A nanobody against a Eubacteriales N-acetyltransferase

The nanobody covers a charged patch of this N-acetyltransferase from Eubacteriales, where a turn between two strands lies beside the acidic end of a helix and the loop leading out of it. Every structure and binding outcome here is computed, and none has been measured.

The target sequence: MEWNVEENRLYSQEENGELIAEATFERKENGDININHVYVNPKMRGQSLADKTMKAMVDYLREEGCKATATCTYADSWFDKNKELCKDILSKYKEM

The starting nanobody, numbered sequentially along its chain: EVQLVESGGGLVQAGGSLRLSCVASGIISSLLGMAWYRQPPGNERDWVATIQRSGTYYADSVKGRFTVSRDNAKNTLYLQMNSLEPEDTATYYCWDQLNDIWGQGTLVTVSS

On the target, R27 through G31 span the turn, E63 and E64 end the helix, and G65 through K67 follow. Substitutions are all in the nanobody, and each mutant is compared with the working design, the best so far.

We begin with R53E and L98A. In CDR2, R53 hydrogen-bonds to the backbone of the target's E63 and E64, while L98 in CDR3 grazes R62, G65, D88 and I89. The pair is predicted to lower affinity sharply, and no reliable pose emerges. A glutamate facing two glutamates is a plausible cause, though the shortened L98 may contribute.

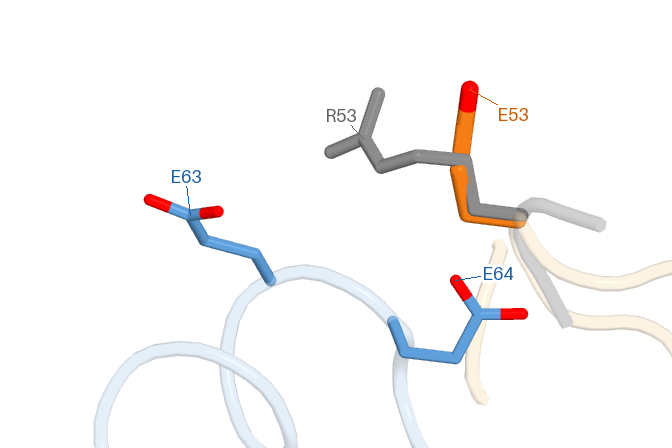
R53E overlaid on the earlier pose near the target's E63 and E64, with the old side chain gray, the new orange and target residues blue. Only one of the repeated predictions is pictured each time, with dashes for its possible hydrogen bonds; a bond that most other predictions lack is treated as absent in the text.

L98D and D100T replace that same leucine and a CDR3 aspartate with no steady partner. Placed in the working design, they shift predicted binding very unfavorably. The complex is too uncertain to read, but a carboxylate at 98 could be repelled by the target's D88.

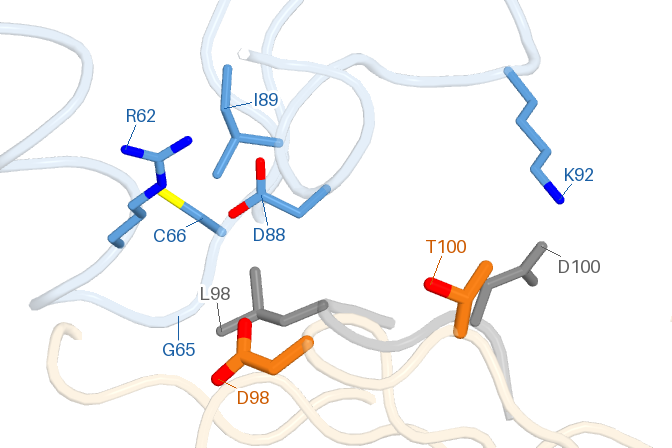
L98D and D100T overlaid on the earlier pose near the target's R62, D88, I89 and K92.

Q52W comes with R53H. Besides the arginine's hold on the helix, this alters a CDR2 glutamine that hydrogen-bonds to the target's R27 and G31 backbone and lies against E64 and C66. The model returns greatly impaired binding, without a credible pose. Tryptophan may be too bulky between turn and helix, though the histidine could also be responsible.

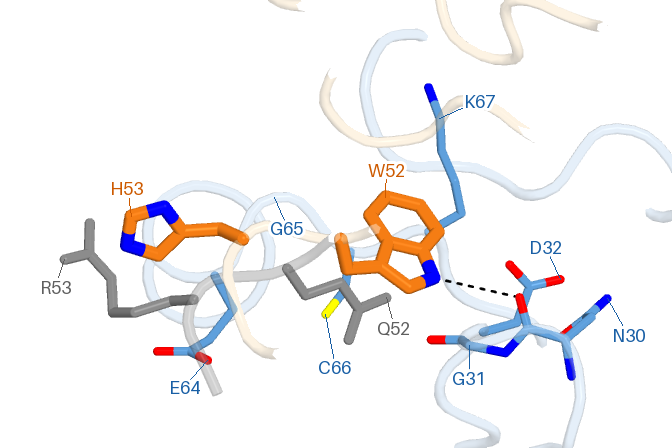
Q52W and R53H near the target's G31, E64 and C66.

Q52N and Q97N shorten that glutamine and another in CDR3, which rests on the target's K67 and bonds to it through its own backbone. By the model's account, binding likely diminishes greatly. The binder finds no definite position; perhaps an amide one carbon shorter cannot reach the partners of Q52.

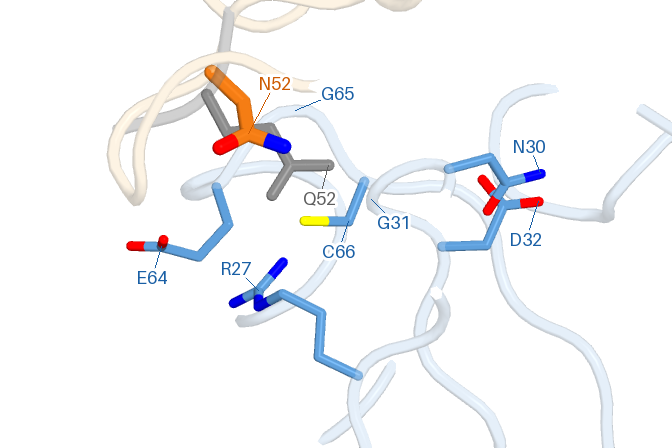
Q52N near the target's R27, G31 and E64.

S54H changes a CDR2 serine that hydrogen-bonds to the target's E64 through both backbone and hydroxyl. In simulation this mutant binds far less favorably than the working design and has no settled pose. The ring probably cannot reproduce the hydroxyl's short-range bond.

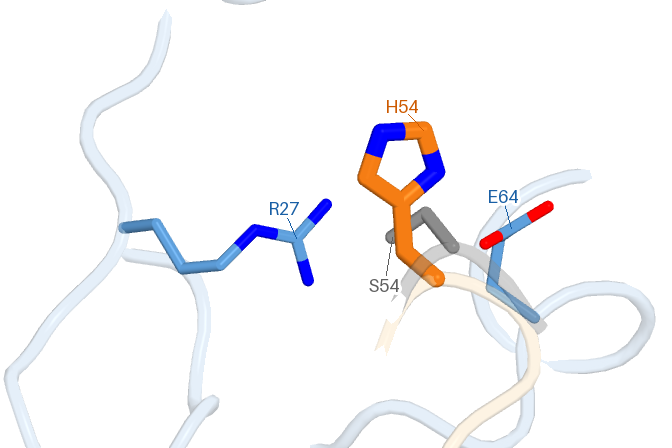
S54H near the target's R27 and E64.

S54G and Y57F each remove a CDR2 hydroxyl, from that serine and from a tyrosine lying on the target's R27, N30 and G31. In the prediction they strongly disfavor complex formation, leaving the pose unresolved. Loss of the serine's bond would fit the S54H result, but Y57F is not tested separately.

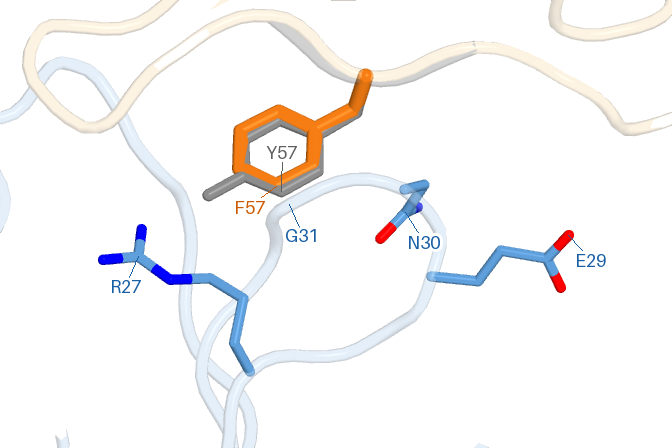
Y57F overlaid on the earlier pose near the target's R27, N30 and G31.

G33M adds a side chain to a CDR1 glycine that just brushes the target's G65. It is classed as strongly affinity-lowering in the model, with no dependable pose. There may be no room for methionine where the two backbones approach.

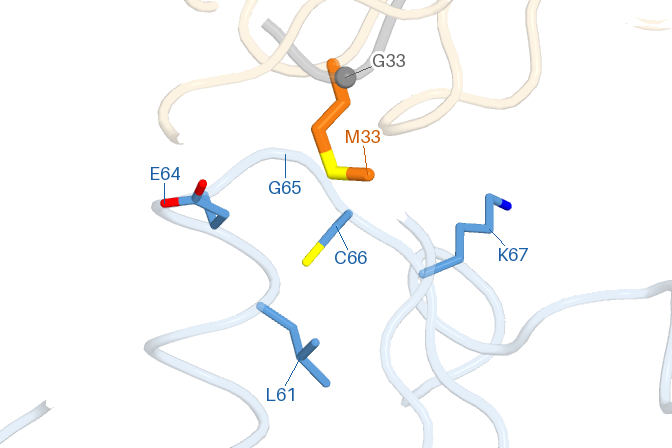
G33M overlaid on the earlier pose near the target's E64, G65 and C66.

G55Y puts a ring on a CDR2 glycine with no lasting target contact. This shifts predicted binding favorably, and the mutant becomes the working design. Y55 lies against the target's R27 and E64, apparently filling unused space between strand and helix. The binder's Y57 gives up R27, while its W47 gains contact with E29 and its T50 bonds to the N30 backbone.

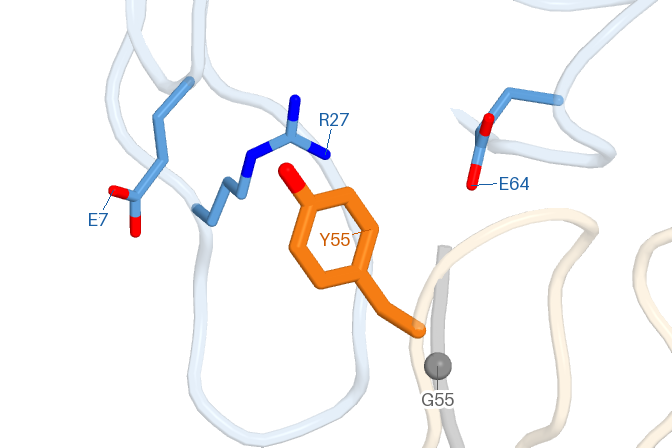
G55Y near the target's E7, R27 and E64.

Q52T and D100W alter the glutamine bonded to the target's G31 and an aspartate that now forms a salt bridge with the target's K92. Computed binding is severely impaired, and the placement becomes uncertain. Threonine may be too short for G31, and tryptophan cannot keep the salt bridge; either could matter.

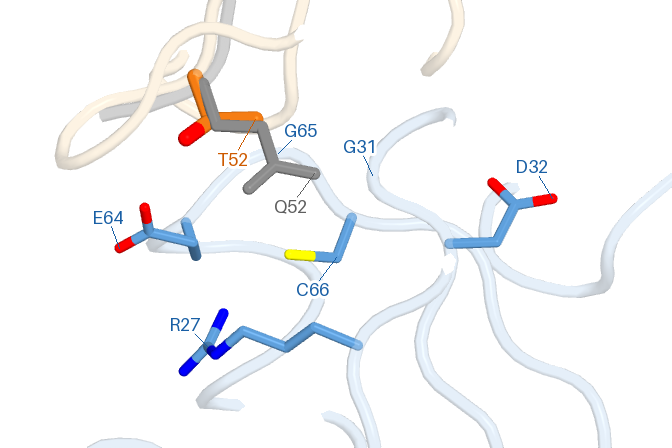
Q52T overlaid on the earlier pose near the target's R27, G31 and E64.

L32V and R53K change a CDR1 leucine skimming the target's R62 through G65 and the arginine resting on E64. The model suggests enhanced binding, and both join the working design. V32 settles on G65, K53 makes a salt bridge with E63 and an additional backbone bond to E64, and the binder's L98 now meets I89. The smaller side chains may let the helix end sit closer, though I cannot divide the credit.

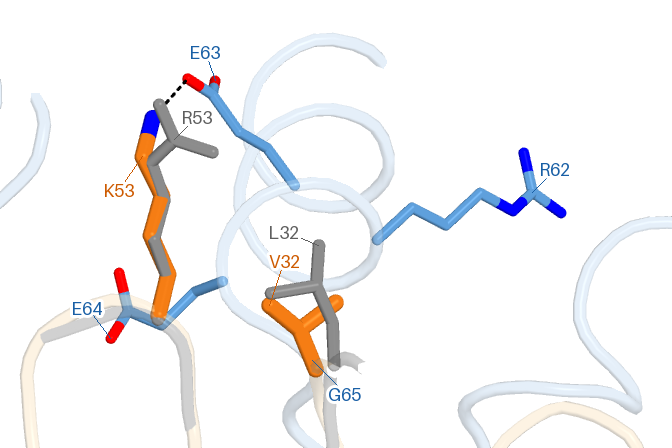
R53K and L32V near the target's E63, E64 and G65.

Y57E and Q97W replace the tyrosine covering the target's N30 and G31 and the glutamine on K67. The simulated mutant binds much less favorably, with no trustworthy pose. Glutamate would bring negative charge near the target's E29, and tryptophan may crowd the K67 loop.

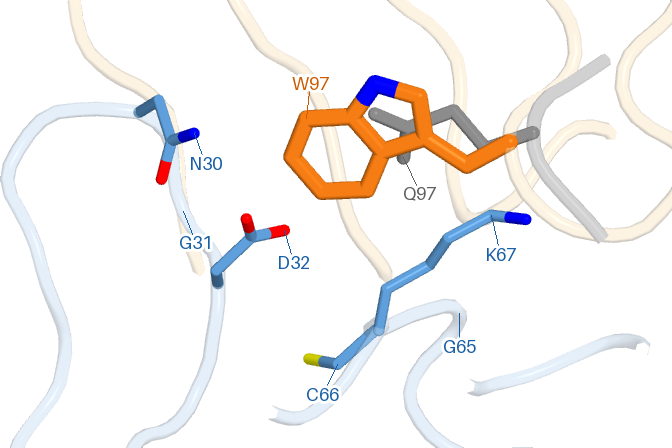
Q97W near the target's G65, C66 and K67.

Q97V and D100S change that glutamine again, along with the aspartate, which by now has no steady partner. They seem to favor the modelled complex, and both are carried forward. V97 keeps the backbone bond to the target's K67 and adds contact with C66, which the binder's Q52 relinquishes, while S100 hydrogen-bonds to K67. A compact nonpolar group beside a small polar one appears to suit this loop.

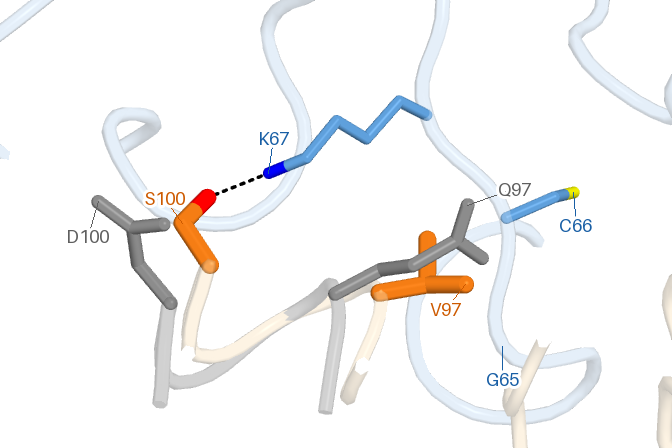
Q97V and D100S near the target's G65, C66 and K67.

Y55K and A59R replace the ring on the target's R27 and E64 and a CDR2 alanine at the fringe of E29. Predicted affinity falls steeply, and no clear pose remains. Although acidic partners are nearby, lysine gives up the ring's broad surface and may be repelled by R27; the arginine's part is unknown.

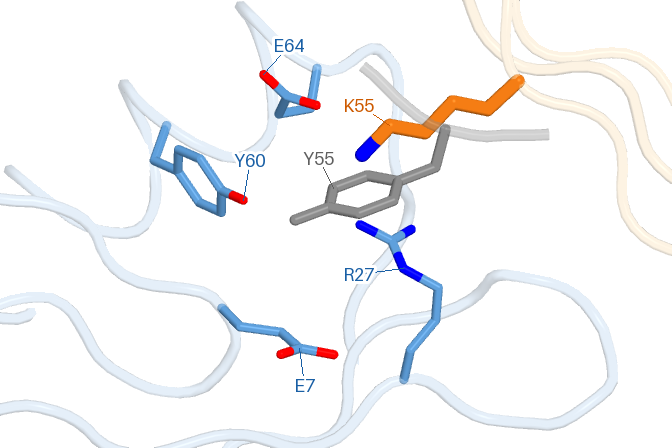
Y55K near the target's E7, R27, Y60 and E64.

Y57S and L98I alter the tyrosine on the turn and the leucine, now seated against the target's R62, G65, D88 and I89. Modelled binding shifts very unfavorably. S57 bonds to the E29 backbone but no longer covers N30 and G31, and I98 keeps only G65 and D88. The binder's Q52 regains R27 and C66, which apparently cannot offset the lost packing.

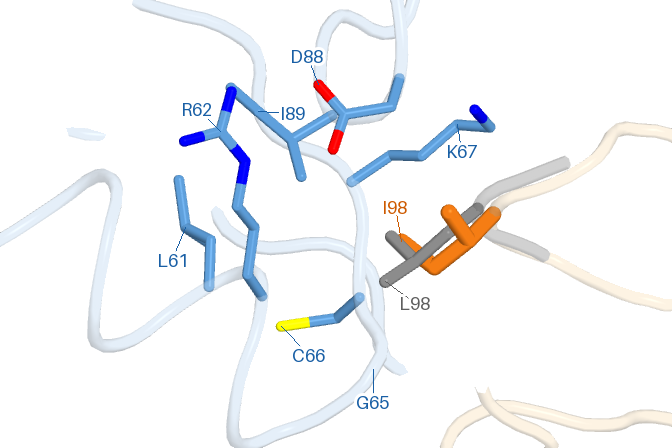
L98I near the target's R62, G65, D88 and I89.

K53R and Y58R change the lysine paired with the target's E63 and a CDR2 tyrosine with no steady contact. The prediction is for much poorer binding. R53 forms a salt bridge with E64 instead, losing E63 and one backbone bond, and R58 finds no partner. The binder's Y57 gains a bond to R27, while its L98 loses D88. Lysine may fit the helix better, but these contacts hardly explain so large a drop.

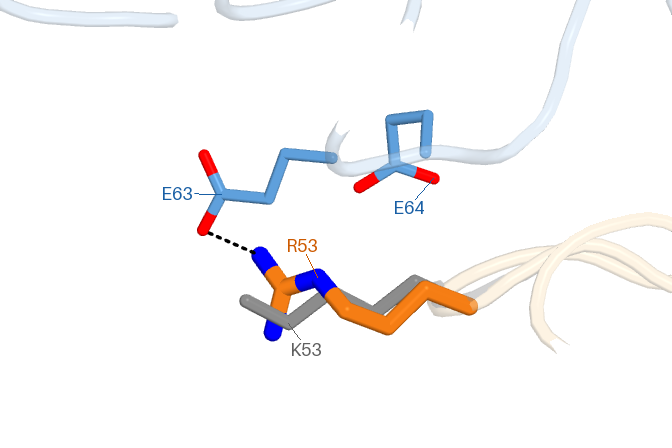
K53R near the target's E63 and E64.

V32H and L98Y enlarge the valine on the target's E64 and G65 and the leucine spanning R62, G65, D88 and I89. The model indicates greatly diminished binding. Both rings make only glancing contacts, and the binder's V97 loses C66, as though the added bulk holds the surfaces apart.

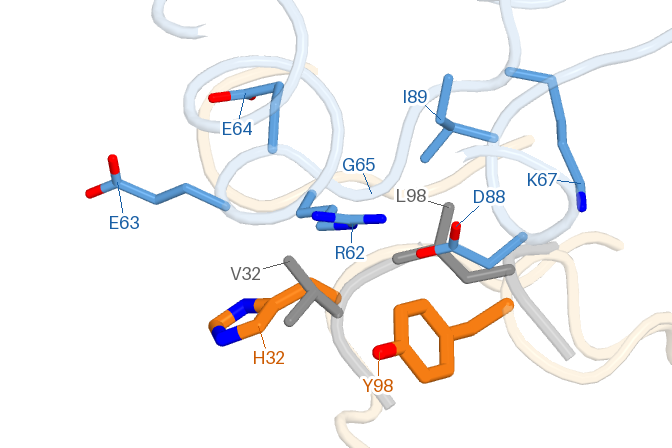
L98Y and V32H near the target's E64, G65, K67 and D88.

The best design overall carries L32V, R53K, G55Y, Q97V and D100S. It is predicted to bind far better than the start, with a confidently modelled interface.

Its sequence: EVQLVESGGGLVQAGGSLRLSCVASGIISSLVGMAWYRQPPGNERDWVATIQKSYTYYADSVKGRFTVSRDNAKNTLYLQMNSLEPEDTATYYCWDVLNSIWGQGTLVTVSS

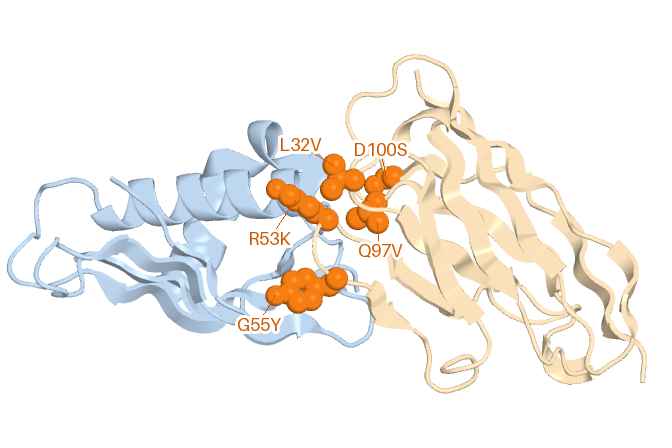
The whole final complex, with the target pale blue, the binder pale orange and side chains that differ from the start as orange spheres.

The predictions favor a binder that closely surrounds the target's E64. In CDR2 that means lysine at 53 to pair with E63, a small hydroxyl at 54 to bond to E64, and tyrosine at 55 against R27 and E64. Along the target's turn they favor glutamine at 52 reaching the G31 backbone and tyrosine at 57 covering N30 and G31, supported by the binder's W47 and T50. Around the target's G65 to K67 loop they favor compact residues: valine at 32 and 97, glycine at 33, serine at 100, and leucine at 98 extending to I89.

The predictions argue against bulk at 32, 33, 52, 54, 97 and 98, acids at 53, 57 and 98, shortening Q52, and giving up the rings at 55 and 57. The evidence is most direct at 33, 54 and 55, where single substitutions were made; the other preferences are inferred from pairs.